# Mutating a minibinder against a Flavobacterium Imm33-like protein

The target is an Imm33-like domain-containing protein from Flavobacterium.

Target sequence: MEWNIFEKEQKEICKKYNLEWNSVNENSMLAVNDSLFLNIEPINGLRHNRNGNIEGWYIWSGDEIPHDEENFFKSIHIYHLIDSKPEILKYLGLPVGYRFQIDSKKYEDIWFDEKVANV

Starting binder sequence: NNSSSDPNSPNGKLAAALIEELLEELRASGEVEGMSEEEIYKLVHNEIKKMLAEAYKALRKTTDPEEREELEAEIAVLRRAASDAFVMAVAAQ

Computed backbone of the complex, before any changes:
Amino acid sequence: MEWNIFEKEQKEICKKYNLEWNSVNENSMLAVNDSLFLNIEPINGLRHNRNGNIEGWYIWSGDEIPHDEENFFKSIHIYHLIDSKPEILKYLGLPVGYRFQIDSKKYEDIWFDEKVANV
Amino acid sequence: NNSSSDPNSPNGKLAAALIEELLEELRASGEVEGMSEEEIYKLVHNEIKKMLAEAYKALRKTTDPEEREELEAEIAVLRRAASDAFVMAVAAQ
């Protein structure tokens, strides 16, 4: 039930931008950085191809550029975002190759990046 | 951006142009000789961060609605450019 609410919001975002909804399983994993949970804005996301149980989502905030991607991004289950960062969940239905940038003041930028789609 | 079907929004095009201008300036200066692509994009990202800080400072001081709208539009371009420079730096690692 609760996850179905976020799926409805994902479909609404996809409809707004004339995109096909690309579902994610709440029990799958994605990549985040630590700053995401420190309320640092804007929040950025991009979607690479899925790899097994790991969705290709990378979501970050802050102005640090990593020296090492593996130590910068940590995998979490998507259901952890329900309580910690529910505002992200509606964007997770965007197709592979899509990026978003949002903040708490209604800023929303969504676009396709060919380089992201080809990874 | 309200163009749902355009993969490169107006902000995306302006951000790309800004990044290219900053890259040209850095390369022409000679200060980046011997630097990796990653290091160069980190410098681009740092410059965009400075521009963002100045724009936010200006926004705090501006009360005219038209000027505020212009600053908010600039900030949107700079935030997009910062995100793009981040991705370019990480991809170059």

No binding measurements enter this account; every structure and outcome is a computed prediction.

## Round 1: N11D/K49L

Binder N11, in helix 1, grazes target Y107 and D109, while K49, in helix 2, forms a salt bridge with target D63. With the starting design as the baseline, N11D/K49L lowers predicted affinity. D11 hydrogen-bonds to Y107 but brings negative charge near D109, and L49 touches D63 without pairing with its charge. Either change could be responsible.

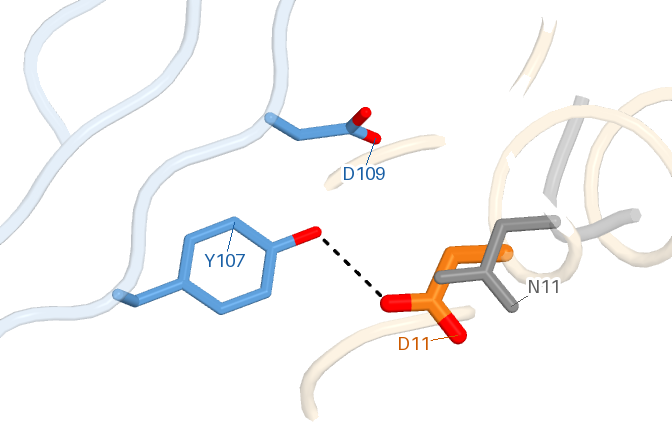
N11D beside target Y107 and D109, with the old side chain gray, the new one orange and target residues blue. The close-ups each come from a single predicted structure, whose polar contacts are dashed; the discussion ignores those that don't recur across predictions.

## Round 2: K42A/S83H

Binder K42, in helix 2, rests against target I65, and S83, in helix 3, hydrogen-bonds to target N44 and R99. Where K42A/S83H is made, modelled affinity falls sharply. No reliable binding arrangement emerges. Histidine may crowd the serine's site, although the shortened side chain at 42 could also matter.

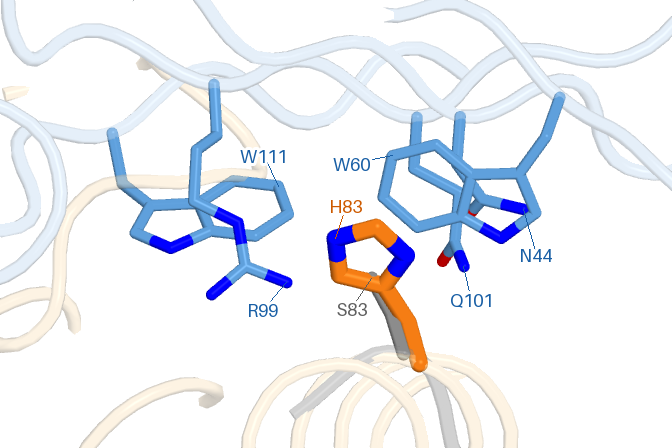
S83H laid onto the earlier design's pose, with target N44, W60, R99, Q101 and W111.

## Round 3: K49L/D84E

Binder K49 pairs with target D63, and D84, in helix 3, pairs with target R99 near the like-charged D113. The K49L/D84E variant is predicted to bind less tightly than the incumbent, the best design so far. E84 keeps the salt bridge and adds a hydrogen bond to target W111, but remains near D113. L49 again gives up its salt bridge, a plausible shared cause with round 1, though neither round isolates it.

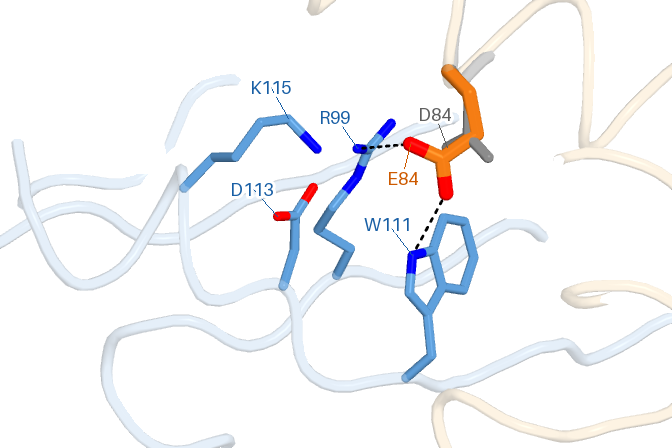
D84E with target R99, W111, D113 and K115.

## Round 4: V87D

Binder V87, in helix 3, packs against target W60 and R99. In the modelled complex, V87D is a strongly affinity-reducing change. The binder adopts another pose, in which D87 has no stable partner. Burying a carboxylate against tryptophan probably costs more than the nearby arginine can repay.

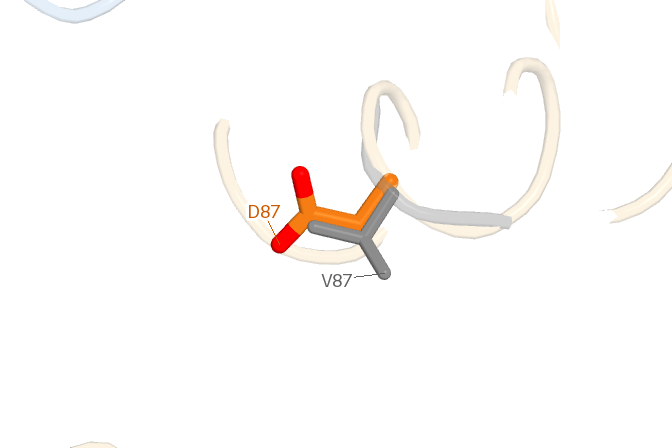
V87D with the old binder laid onto the new pose and no target residue close enough to draw.

## Round 5: P7S

Binder P7, in the N-terminal loop, only brushes target F112. For P7S, the predicted result is a gain over the incumbent, and the mutation is carried forward. S7 lightly touches target W111 and F112, and binder N11 gains a hydrogen bond to target Y107. A more flexible loop might allow this, but such marginal contacts explain little.

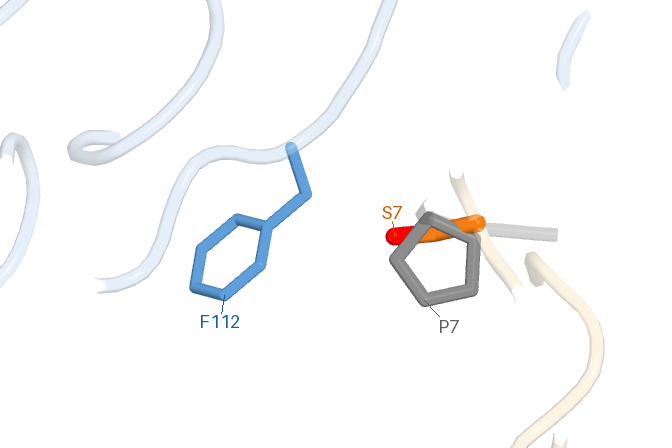
P7S near target F112.

## Round 6: R79K

Binder R79, in helix 3, packs against target P42, forms a salt bridge with D103 and makes a backbone hydrogen bond with Q101. In the model, R79K looks like a far worse binder than the incumbent. Lysine retains all these interactions, while binder F86 trades contact with target F73 for E64. The contacts do not account for so large a loss, but positive charge alone appears insufficient at 79.

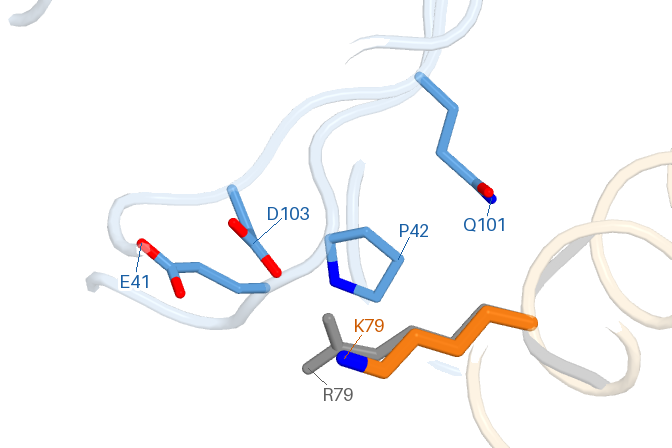
R79K with target E41, P42, Q101 and D103.

## Round 7: R79W/Q93R

Binder R79 lies against target P42 and pairs with D103, while the C-terminal Q93 hydrogen-bonds to the backbone of target P66. Relative to the incumbent, R79W/Q93R raises predicted affinity, and both mutations are kept.

W79 gives up the salt bridge but spreads across target E41, P42, D103 and Y107, retaining the backbone bond with Q101. R93 preserves the P66 bond and adds a salt bridge to target E69. Broader packing and the new charge pair are both plausible contributors, and their effects cannot be separated.

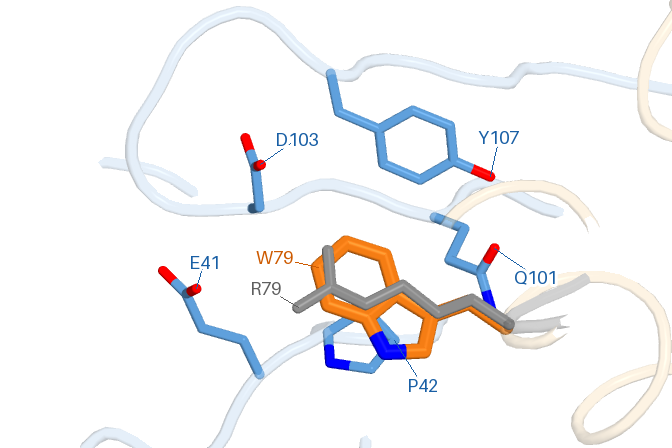
R79W with target E41, P42, Q101, D103 and Y107.

## Round 8: A91L

Binder A91, near the end of helix 3, has no persistent contact with the target. With A91L, computed affinity climbs, and this variant becomes the incumbent. L91 packs against target K115, as binder M88 now does too. The hydrocarbon stem of lysine offers a greasy surface that leucine can probably reach where alanine falls short.

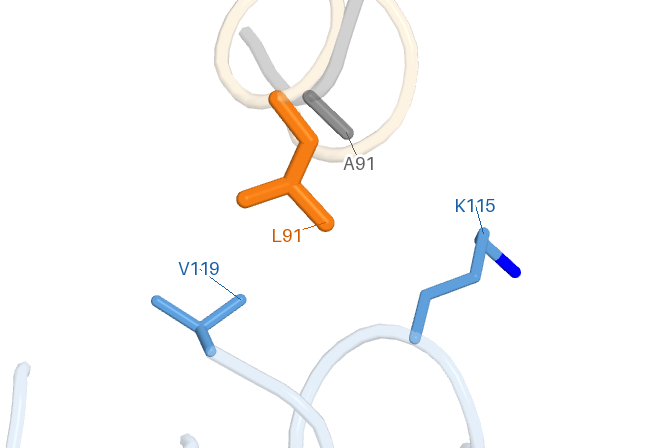
A91L with target K115 and V119.

## Round 9: S7I/A89V

Binder S7 skims target W111 and F112, and A89, in helix 3, sits against target I65. The S7I/A89V variant is expected to bind about as tightly as the incumbent, which stays. I7 makes no lasting contact, and V89 still meets I65. Binder W79 shifts from target E41, D103 and Y107 toward G62 and D63, while binder N11 hydrogen-bonds to Y107. These gains and losses may cancel.

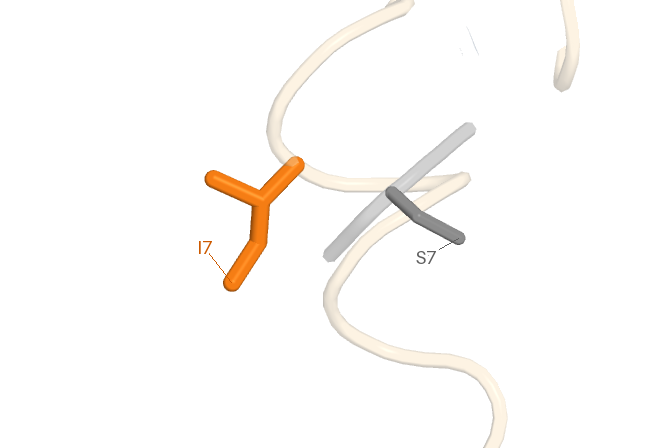
S7I with the old binder laid onto the new pose and no target residue within drawing range.

## Round 10: S7P

This mutation restores the original proline where binder S7 lightly touches target W111 and F112. S7P is predicted to be affinity-neutral, so serine remains. Proline makes the same faint contacts. The benefit seen in round 5 thus either depends on the rest of the design or is less secure than it appeared.

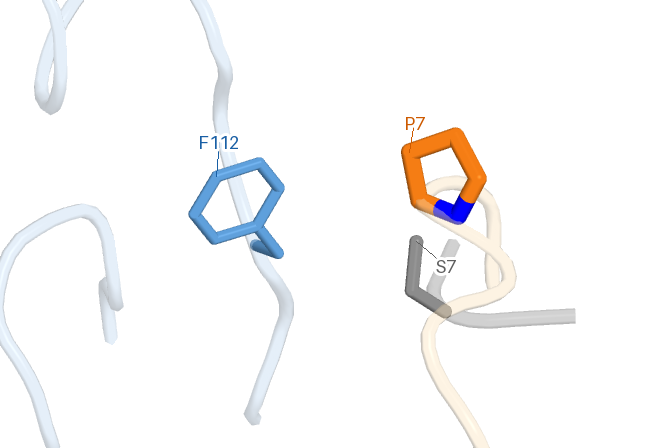
S7P near target F112.

## Round 11: A76F

Binder A76, in helix 3, packs against target Y107. For A76F, the computed result is parity with the incumbent, and alanine is retained. F76 also meets Y107 and finds no new partner, suggesting that there is room for a ring but little to gain from one.

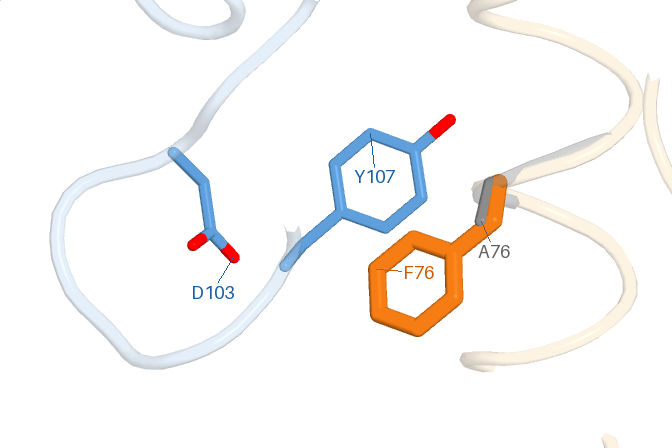
A76F with target D103 and Y107.

## Round 12: D84M/L91W

Binder D84 forms a salt bridge with target R99, and L91 lies against target K115. By prediction, D84M/L91W looks like a much poorer binder than the incumbent. The model cannot place it confidently on the target. Methionine cannot pair with arginine's charge, and tryptophan may be too bulky at 91, but neither is tested alone.

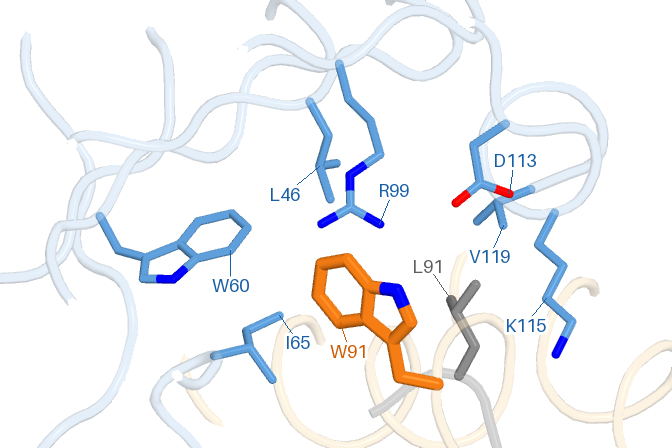
L91W with target residues including W60, R99, D113, K115 and V119.

## Round 13: W79K/R80L

Binder W79 covers target E41, P42, D103 and Y107. Its neighbor R80 forms a salt bridge with target D109, packs against W111 and makes a backbone hydrogen bond with Q101. Against the incumbent, W79K/R80L greatly lowers predicted affinity. The pose changes, with K79 pairing with target D63 and L80 keeping only W111. Losing the broad ring and the D109 salt bridge together may leave this stretch of helix poorly anchored.

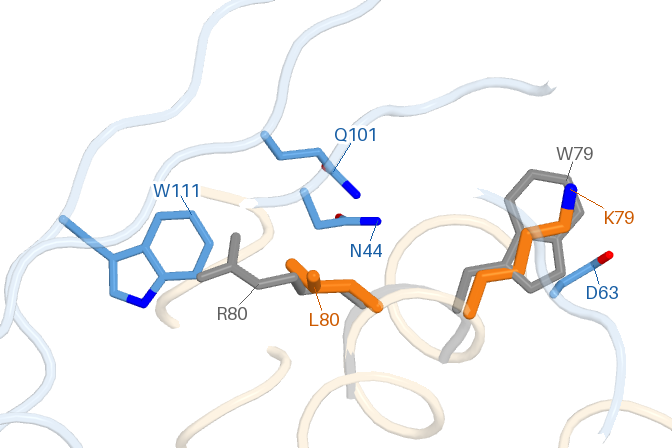
W79K/R80L with the old binder laid onto the new pose, showing target N44, D63, Q101 and W111.

## Round 14: K49G

In the incumbent, binder K49 packs against target D63, though without the earlier salt bridge. When K49G is introduced, modelled affinity slips. Glycine loses that contact, and binder W79 loses its contact with target E41. The missing side chain is a likely cause, and glycine may also loosen helix 2.

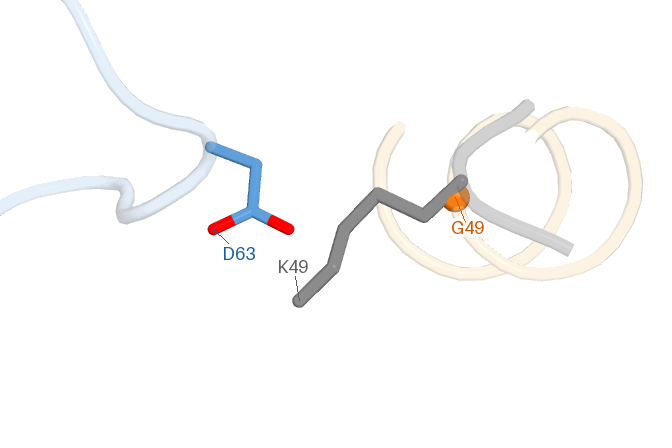
K49G beside target D63.

## Round 15: S83M

Binder S83 hydrogen-bonds to target N44 and R99. The S83M variant is predicted to bind less tightly than the incumbent. M83 packs against target N44 and W60 but makes none of serine's hydrogen bonds. Binder W79 moves toward target D63, losing E41 and the Q101 bond, and binder H45 loses D63. A new hydrogen bond from binder N11 to target Y107 evidently does not compensate. Together with round 2, this suggests that the site suits a small polar residue.

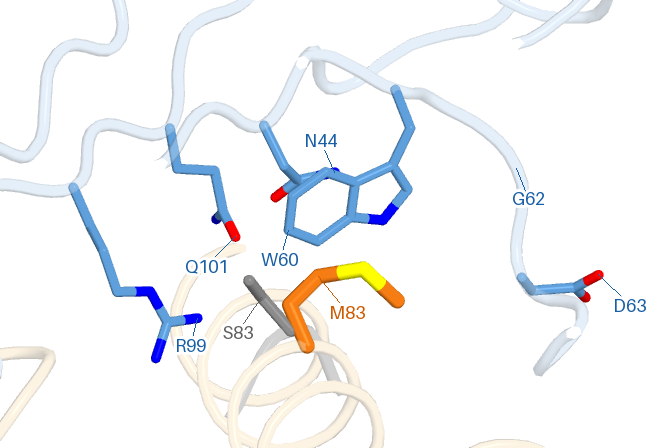
S83M with target N44, W60, G62, D63, R99 and Q101.

## Round 16: K49Y/R80N

Binder K49 touches target D63, while R80 engages target Q101, D109 and W111. In the computed complex, K49Y/R80N is a strongly affinity-reducing change, so the incumbent stands. The binder settles differently, with Y49 against target Y58, P66 and F73, and N80 against V119. Both variants lacking R80 change pose, which points to an anchoring role, although each carries a second mutation.

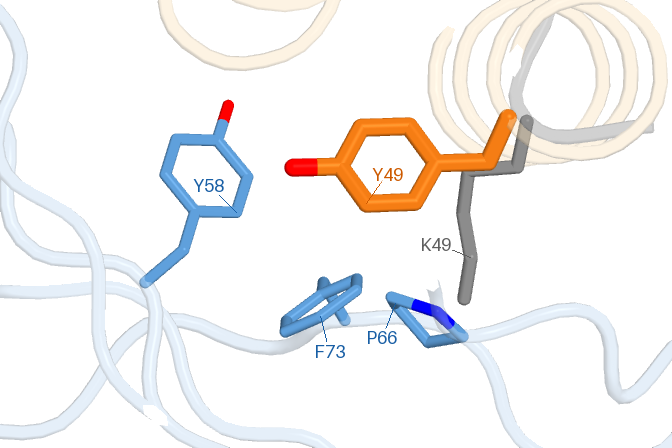
K49Y with the old binder laid onto the new pose, showing target Y58, P66 and F73.

## The final design

The best design is that of round 8, carrying P7S/R79W/A91L/Q93R. It is predicted to bind far better than the starting design, with a confidently modelled interface.

Final binder sequence: NNSSSDSNSPNGKLAAALIEELLEELRASGEVEGMSEEEIYKLVHNEIKKMLAEAYKALRKTTDPEEREELEAEIAVLWRAASDAFVMAVLAR

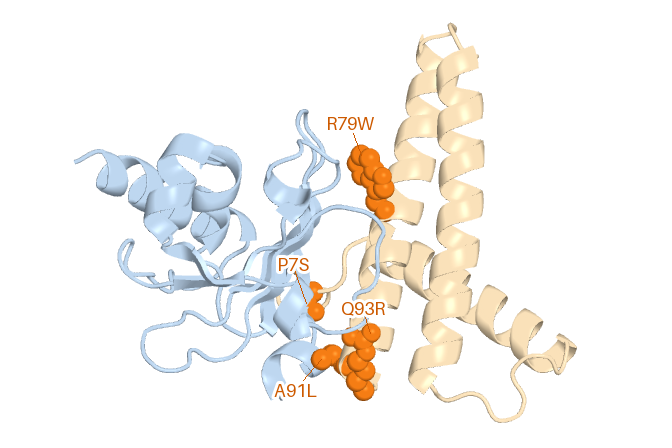
The final complex, with the target pale blue, the binder pale orange and side chains that differ from the start as orange spheres.

## What the target wants

The predictions favor an interface carried by binder helix 3. Its hydrophobic center places V87 against target W60 and R99, and F86, never mutated here, against target W60, I65, P66 and F72. Beside it, small polar S83 hydrogen-bonds to target N44 and R99, acidic D84 pairs with R99, and basic R80 pairs with target D109. The support for D84 and R80 comes only from double mutants.

At the edges, the models favor leucine at binder position 91 against target K115, and the combination of tryptophan at 79 over target P42 and Y107 with arginine at 93 near target E69. Helix 2 lies on target D63 and I65, and no variant replacing binder K49 matches its incumbent. Binder positions 7, 76 and 89 appear more tolerant.

The predictions argue against aspartate at 87, bulky residues at 83, lysine at 79 and glycine at 49. They also suggest caution about removing the charges at 80 and 84, or enlarging 91 to tryptophan.